The binder covered a patch of a universal stress protein from Pseudomonadota, made up of a helical face that mixes hydrophobic and charged side chains and the loops beside it. All structures and outcomes here were computed rather than measured, so experiments might show different effects.

Target sequence: MFKNVLLAVDLNHDASWKKALPVAIANCKSTGARLHVVMVMPDFGMTIVATQFPKDFAKKLRDETERHLKEFVDKHVTPAIDAKYAVLAGGTVYELILRYAEQHSIDLIIMAAYRPDFKTFLLGPNAERVARHAKASVLVVRE

Starting nanobody (VHH): QVQLQESGGGLVQAGGSLRLSCAASGNISSFVVMGWYRQAPGKEREFVAAIFRSGDTSYADSVKGRFTISRDNAKNTVYLQMNSLKPEDTAVYYCASGIIYYWGQGTQVTVSS

Predicted complex (target, then binder):
Amino acid sequence: MFKNVLLAVDLNHDASWKKALPVAIANCKSTGARLHVVMVMPDFGMTIVATQFPKDFAKKLRDETERHLKEFVDKHVTPAIDAKYAVLAGGTVYELILRYAEQHSIDLIIMAAYRPDFKTFLLGPNAERVARHAKASVLVVRE
Amino acid sequence: QVQLQESGGGLVQAGGSLRLSCAASGNISSFVVMGWYRQAPGKEREFVAAIFRSGDTSYADSVKGRFTISRDNAKNTVYLQMNSLKPEDTAVYYCASGIIYYWGQGTQVTVSS
Repeated sequence: MFKNVLLAVDLNHDASWKKALPVAIANCKSTGARLHVVMVMPDFGMTIVATQFPKDFAKKLRDETERHLKEFVDKHVTPAIDAKYAVLAGGTVYELILRYAEQHSIDLIIMAAYRPDFKTFLLGPNAERVARHAKASVLVVRE
Repeated sequence: QVQLQESGGGLVQAGGSLRLSCAASGNISSFVVMGWYRQAPGKEREFVAAIFRSGDTSYADSVKGRFTISRDNAKNTVYLQMNSLKPEDTAVYYCASGIIYYWGQGTQVTVSS
């Protein structure tokens, strides 16, 4: 049975978690696994911050994103589950997820198959790359 | 997809005021940050102001004390109150969600001397 489950979310897009979150919760409740809810900050914002933003903007953005994620976990994940949350930054989405998974002994990664630009069944680039390269099992939840 | 529509631009004399609005078609409360940017002719787009989900704000040095960003989640709208306008503030003003996930089409602000 899985001991450490990772759920990747993008709180800017409900499709990234609407179906995947219930799947993660059901899995963790049935097995007693710990749930890690992770969200990746866009790299694009970090480039802009380096050239145009006030010096504390990146820190404010990270703190606000973490607060938002904490509220999400508090609202949607039953206290019966041992839940952790993390905001990941400083790389590409799939690489950050894979690195976190290795660091925290994640044995199951759950991701939605959505792509912001498409309405088809195509696997999103991040879900595809995570499934290709992860040592953990990967569950891709379709809409 | 979130669609953003700016309004409120126009011609104003130096020292005057304008209030820009950015109406969104999607739920803006889900974005960690909303912001205003501007682009003058022949220049690159530059940051003006941001409002975070908590209500905290951040401003470019050139507009601090003169511009105020705010939002109304019930109306799904972000505002930029611009006071003590200067000719240097002349630009097309763009609303953006997230940092640059979605952009509006822009609204022209012209400040005459």

Numbering is sequential along each chain, with no antibody scheme. In the starting design, the first incumbent, CDR2 lay along the target helix from Phe57 to Glu71, while CDR1 and CDR3 reached target Leu61 and the loop around Asn12.

## Trial 1: positions 53 and 100

Carrying p.Arg53Ile and p.Ile100Leu, the binder was about level with the incumbent in predicted binding, and neither mutation was kept. Ile53 still rested against target His68 but could not replace arginine's salt bridge to Glu71. Leu100 found new packing against target Phe44 and Thr47, which may have offset that loss.

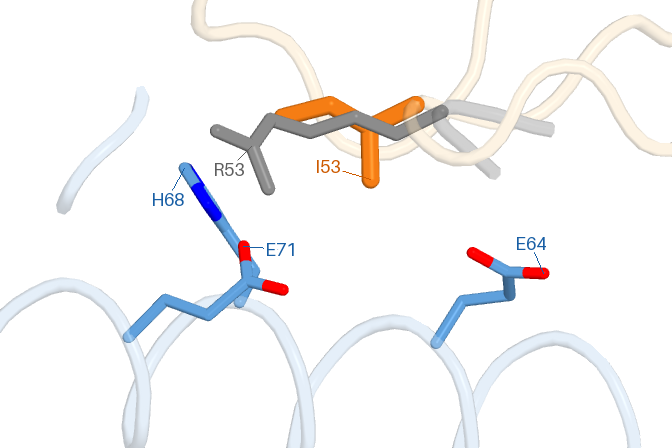
Binder p.Arg53Ile beside target Glu64, His68 and Glu71, with the old side chain gray, the new one orange and target residues blue. Dashes in these pictures mark polar contacts in a single prediction; only those that persist from model to model count as bonds in the text.

## Trial 2: positions 52 and 101

Our model suggested that p.Phe52Leu with p.Tyr101Ile hindered recognition of the target. Leu52 met the same helix residues as phenylalanine, target Phe57, Lys60, Leu61 and Glu64, though perhaps covering them less fully. Ile101 lost tyrosine's contact with target Asn12, and some framework contacts also disappeared.

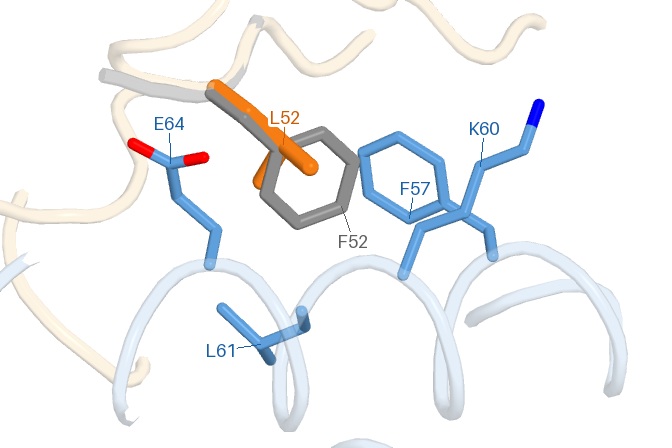
Binder p.Phe52Leu among target Phe57, Lys60, Leu61 and Glu64.

## Trial 3: positions 56 and 58

The p.Asp56Trp and p.Ser58Trp mutations compromised predicted affinity. Trp56 exchanged a salt bridge to target Lys60 for simple packing, and Trp58 lay against target Pro54 and Phe57. Binder Phe47 lost those same partners, suggesting that the added bulk displaced existing packing.

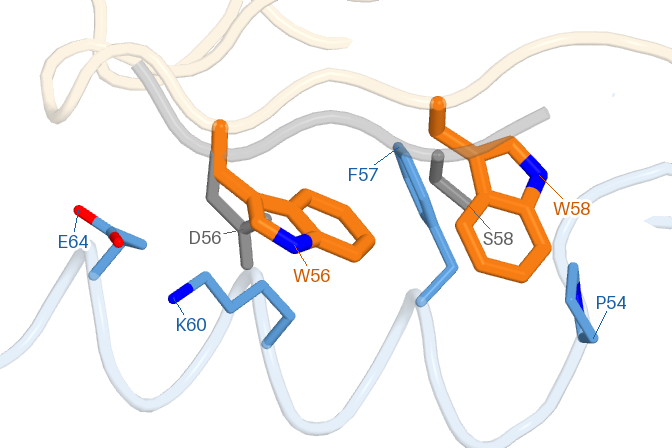
Binder p.Ser58Trp and p.Asp56Trp with target Pro54, Phe57, Lys60 and Glu64.

## Trial 4: positions 30 and 54

When it came to p.Ser30Gly and p.Ser54Asp, modelled binding got worse. Gly30 gained a backbone hydrogen bond to target His68. Asp54 formed a salt bridge with target Lys60, but replaced serine's hydrogen bonds to target Glu64 with a close approach of negative charges, a plausible cost.

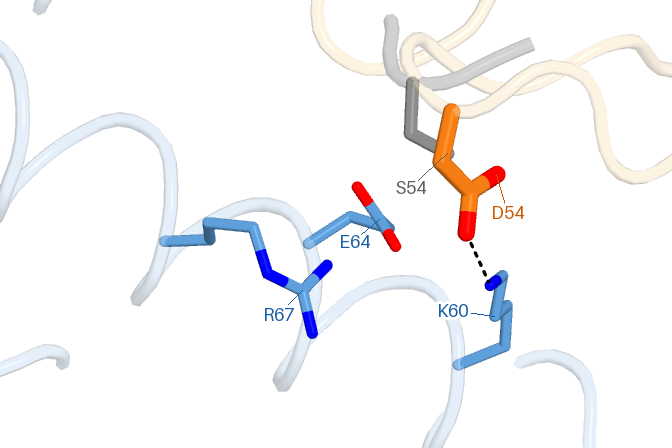
Binder p.Ser54Asp near target Lys60, Glu64 and Arg67.

## Trial 5: positions 30 and 99

Taken as a pair, p.Ser30Gln and p.Ile99Val appeared to favor binding in the model, and both entered the incumbent. Gln30, like serine, only grazed the target. Val99 kept isoleucine's contact with target Leu61 and added Phe44, so the smaller side chain may have seated CDR3 better against this hydrophobic surface.

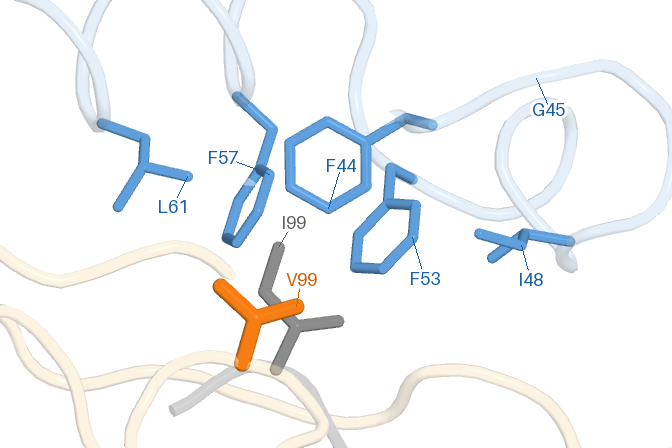
Binder p.Ile99Val with target Phe44, Ile48, Phe53, Phe57 and Leu61.

## Trial 6: positions 30 and 101

With p.Gln30Ser and p.Tyr101Glu, the binder was essentially unchanged in predicted binding, and the incumbent stayed. Position 30 remained peripheral. Glu101 gave up tyrosine's packing on target Asn12 and hydrogen-bonded to His13, a gain perhaps tempered by the like charge of target Asp10 nearby.

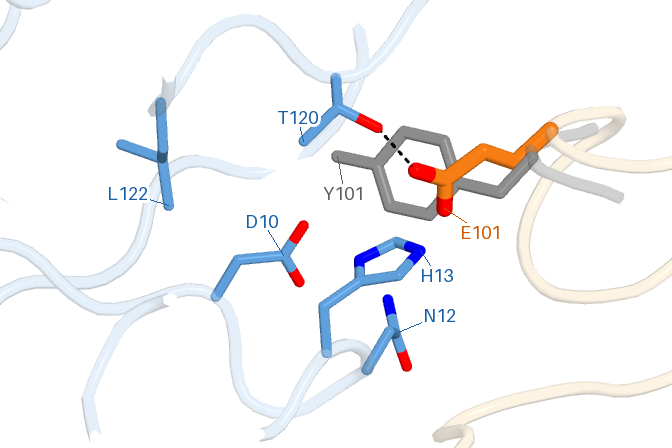
Binder p.Tyr101Glu beside target Asp10, Asn12 and His13.

## Trial 7: positions 58 and 101

The model suggested that p.Ser58His with p.Tyr101Gly hindered recognition. His58 packed against target Pro54 and Phe57, which serine had only brushed, and hydrogen-bonded to the target's Asp56. However, Gly101 lost contact with target Asn12 and His13, and CDR2 lost backbone hydrogen bonds to target Lys60 and Glu64. These losses probably outweighed the gains.

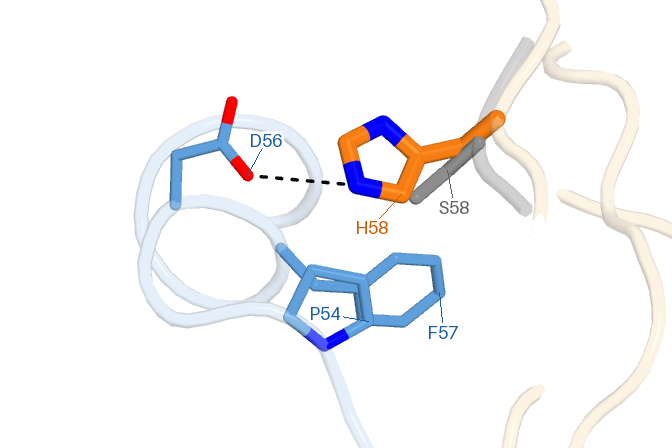
Binder p.Ser58His with target Pro54, Asp56 and Phe57.

## Trial 8: positions 100 and 101

The p.Ile100Phe and p.Tyr101Asn mutations left predicted affinity much as it was and were not retained. Phe100 reached target Phe44 and Phe53, where isoleucine had hardly engaged. Asn101 kept target His13 and traded Asn12 for a hydrogen bond to the Lys119 backbone, while binder Val32 lost target His68. The changes may have cancelled.

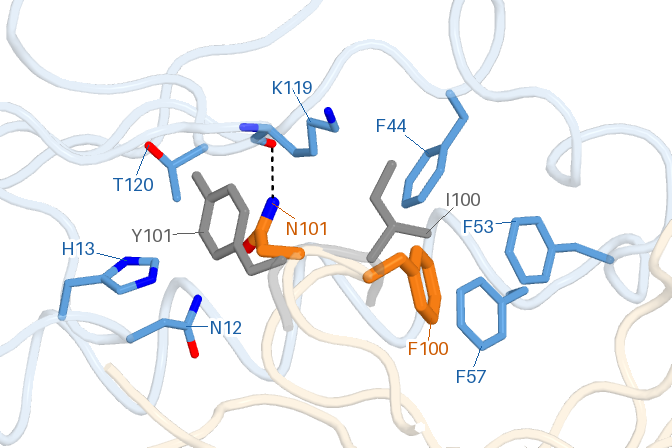
Binder p.Tyr101Asn and p.Ile100Phe with target His13, Phe44, Phe53 and Lys119.

## Trial 9: positions 99 and 102

As for p.Val99Phe and p.Tyr102Val, computed binding got better, and both were carried forward. Phe99 retained target Phe44 and Leu61 and extended to Met39, Met41 and Pro42, a hydrophobic pocket well suited to an aromatic ring. Val102 surrendered tyrosine's hydrogen bond and packing with target His13. Phe99 was thus the likelier contributor, though it was not tested alone.

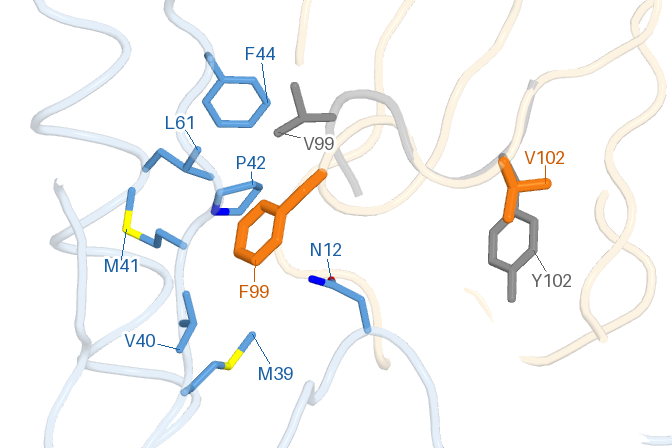
Binder p.Val99Phe and p.Tyr102Val with target Met39, Met41, Pro42, Phe44 and Leu61.

## Trial 10: positions 33 and 56

Taken together, p.Val33Met and p.Asp56Ser appeared neutral for predicted binding, so the incumbent stood. The longer Met33 added target Phe57 to valine's contact with Leu61, while Ser56 lost the salt bridge to target Lys60. Better packing may have balanced weaker charge pairing.

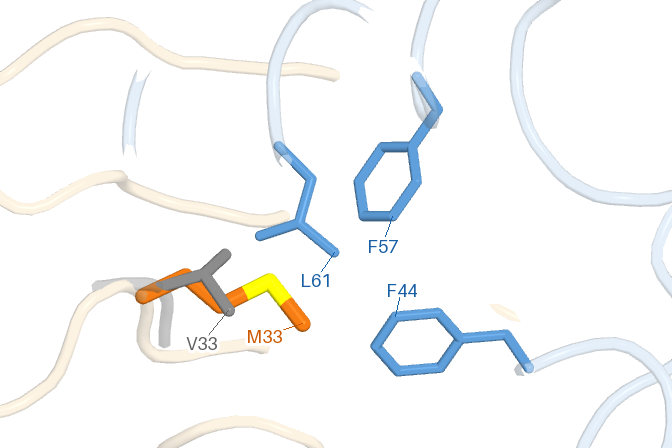
Binder p.Val33Met near target Phe44, Phe57 and Leu61.

## Trial 11: positions 50 and 99

Carrying p.Ala50Asp and p.Phe99Asn, the binder was severely impaired in predicted binding relative to the incumbent. Asn99 abandoned the hydrophobic pocket and hydrogen-bonded to target Asn12. Asp50 put a charge where alanine had packed against target Phe57, and binder Phe47 also lost that ring. Both mutations brought polar groups to nonpolar surfaces, so either could have been costly.

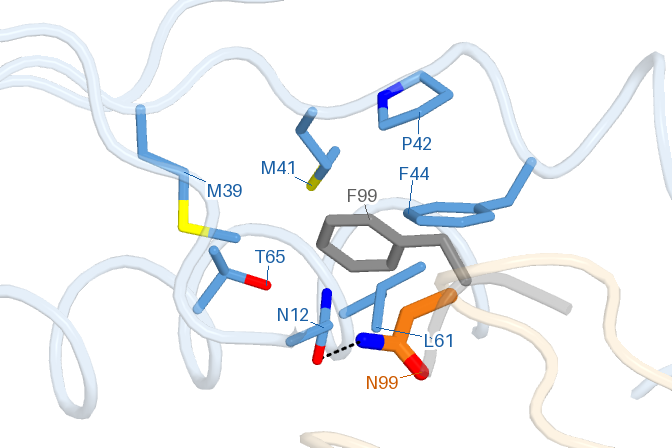
Binder p.Phe99Asn with target Asn12, Met39, Met41, Pro42, Phe44 and Leu61.

## Trial 12: positions 98 and 100

Our model indicated that p.Gly98His with p.Ile100Glu hindered recognition. His98 packed against target Asn12, which glycine had only skimmed, but binder Phe99 lost target Met39. Glu100 found no stable partner where isoleucine had loosely faced hydrophobic residues. Added bulk or misplaced charge may have unsettled the loop.

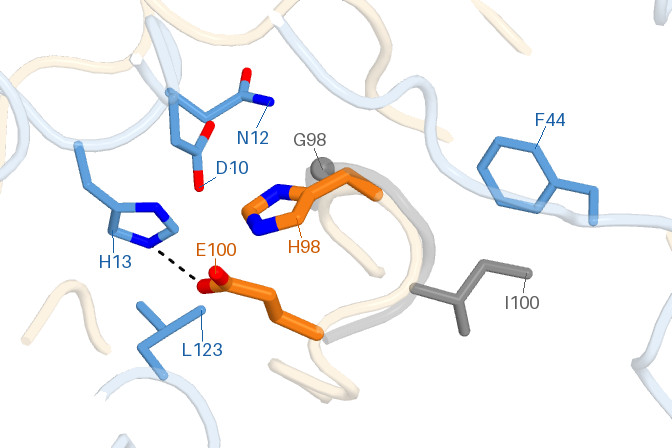
Binder p.Ile100Glu and p.Gly98His near target Asp10, Asn12, His13 and Phe44, with the old binder superimposed on the new pose.

## Trial 13: positions 33 and 101

The p.Val33Met and p.Tyr101Asp mutations boosted predicted affinity and joined the incumbent. Met33 again spanned target Phe57 and Leu61, this time with binder Asp56 intact. Asp101 replaced a by now weakly engaged tyrosine and hydrogen-bonded to target His13, despite nearby Asp10. Binder Ile100 also gained target Phe53. Either mutation, or both, could have been responsible.

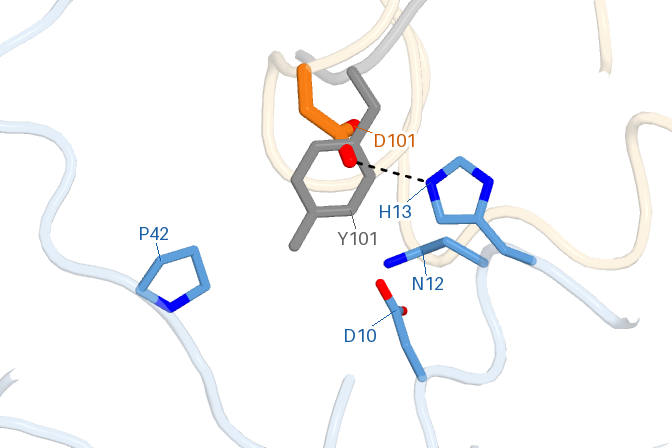
Binder p.Tyr101Asp beside target Asp10, Asn12, His13 and Pro42.

## Trial 14: positions 52 and 100

When it came to p.Phe52Arg and p.Ile100Tyr, predicted binding got far worse. The model could not place the binder reliably, so no new contacts could explain the result. Phe52 had covered the target helix around Phe57 and Leu61, where a charged side chain may fit poorly, and Ile100 had touched target Phe44 and Phe53.

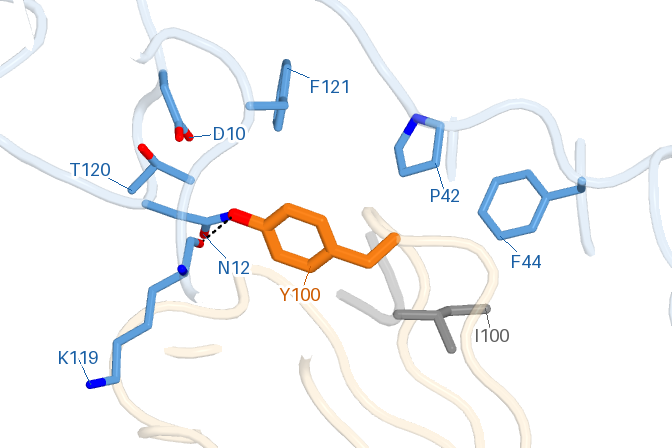
Binder p.Ile100Tyr drawn with target Asp10, Asn12, Pro42, Phe44 and Phe121.

## Trial 15: positions 52 and 53

In combination, p.Phe52His and p.Arg53Gln appeared to strongly disfavor modelled binding. Again the binder's placement was uncertain. Histidine is more polar than the phenylalanine that had covered the helix, and glutamine cannot reproduce arginine's salt bridge to target Glu71, so CDR2 may have lost its anchorage.

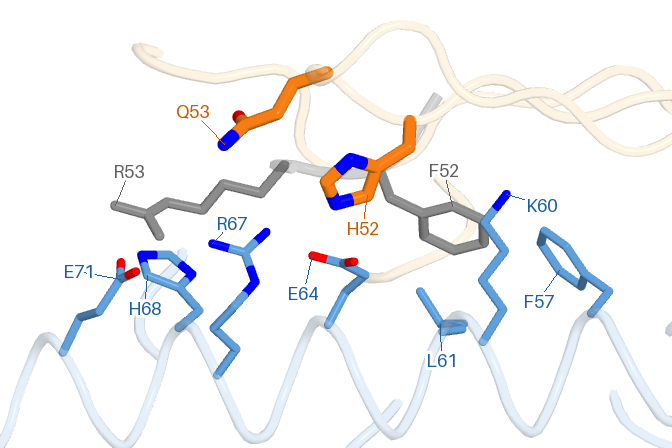
Binder p.Phe52His and p.Arg53Gln drawn with target Phe57, Leu61, Glu64, His68 and Glu71.

## Trial 16: positions 99 and 100

Bearing p.Phe99Glu and p.Ile100Leu, the binder fell behind the incumbent in predicted binding. Glu99 kept only target Pro42 from the pocket, hydrogen-bonding instead to Asn12 and His13 near the like-charged Asp10. Leu100 exchanged target Phe44 and Phe53 for Thr47. The new polar contacts apparently did not repay the lost hydrophobic packing.

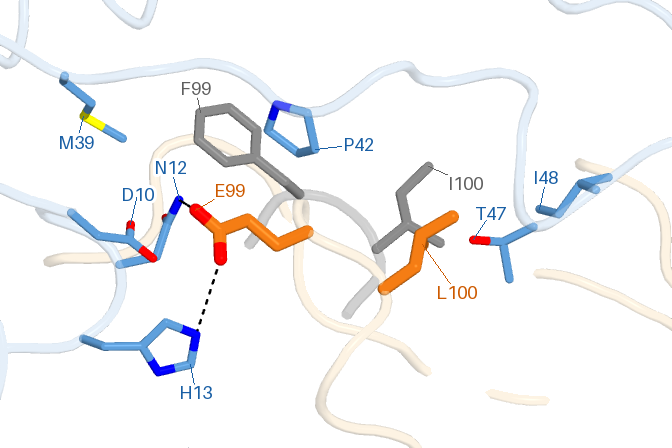
Binder p.Phe99Glu and p.Ile100Leu with target Asp10, Asn12, His13, Pro42 and Thr47.

## Trial 17: positions 53 and 98

The model suggested that p.Arg53Phe with p.Gly98Asn hampered recognition. The new phenylalanine lay against target His68 and Glu71 without arginine's hydrogen bond or salt bridge. Asn98 met target Asn12, but binder Phe31 lost that contact and binder Phe99 lost target Phe44. As in trial 12, a side chain at 98 may have disturbed its neighbor.

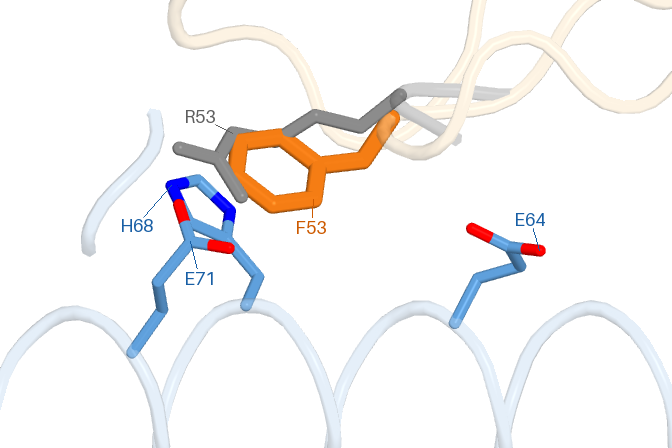
Binder p.Arg53Phe beside target Glu64, His68 and Glu71.

## Trial 18: positions 53 and 99

The p.Arg53Val and p.Phe99Leu mutations compromised computed affinity. Val53 kept its packing on target His68 but lost arginine's polar interactions. Leu99 reached only target Pro42 and Leu61, suggesting that hydrophobicity without the ring's reach left the pocket underfilled.

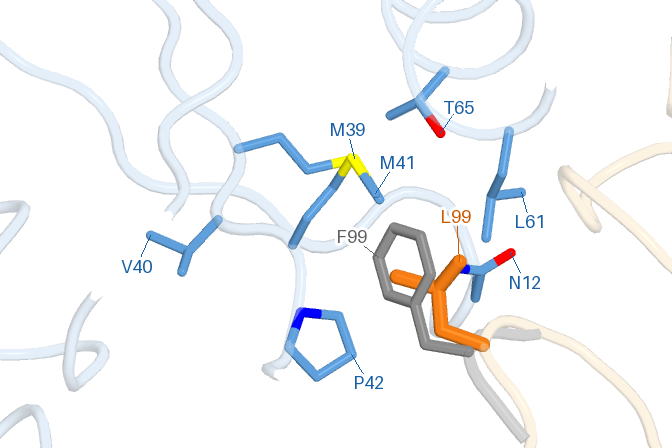
Binder p.Phe99Leu with target Met39, Met41, Pro42 and Leu61.

## The resulting design and the target's preferences

The best design came from trial 13, carrying p.Ser30Gln, p.Val33Met, p.Ile99Phe, p.Tyr101Asp and p.Tyr102Val relative to the start. Its predicted binding was far better than the starting design's, and its interface was modelled with confidence.

Final sequence: QVQLQESGGGLVQAGGSLRLSCAASGNISQFVMMGWYRQAPGKEREFVAAIFRSGDTSYADSVKGRFTISRDNAKNTVYLQMNSLKPEDTAVYYCASGFIDVWGQGTQVTVSS

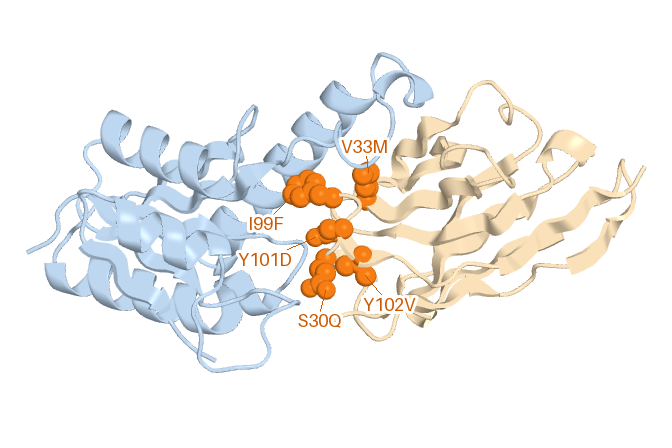
The whole final complex, with the target pale blue, the binder pale orange and side chains that differ from the start as orange spheres.

Because mutations came in pairs, preferences at single positions remain inferences. The predictions favored aromatic anchors at binder Phe99, in the pocket of target Met39, Met41, Pro42, Phe44 and Leu61, and at binder Phe52, on the helix. Binder Val32, Met33, Tyr37, Phe47 and Ile100 extended this hydrophobic packing. Around it, the favored design paired binder Arg53 with target Glu71, binder Ser54 with target Glu64, binder Asp56 with target Lys60, and binder Asp101 with target His13. Each salt bridge was lost without evident cost only when the accompanying mutation added packing.

On the binder, the predictions argued against replacing either anchor, placing acids at 50, 54 or 100, and adding bulk at 58 or 98, where small residues seemed to let neighboring contacts form.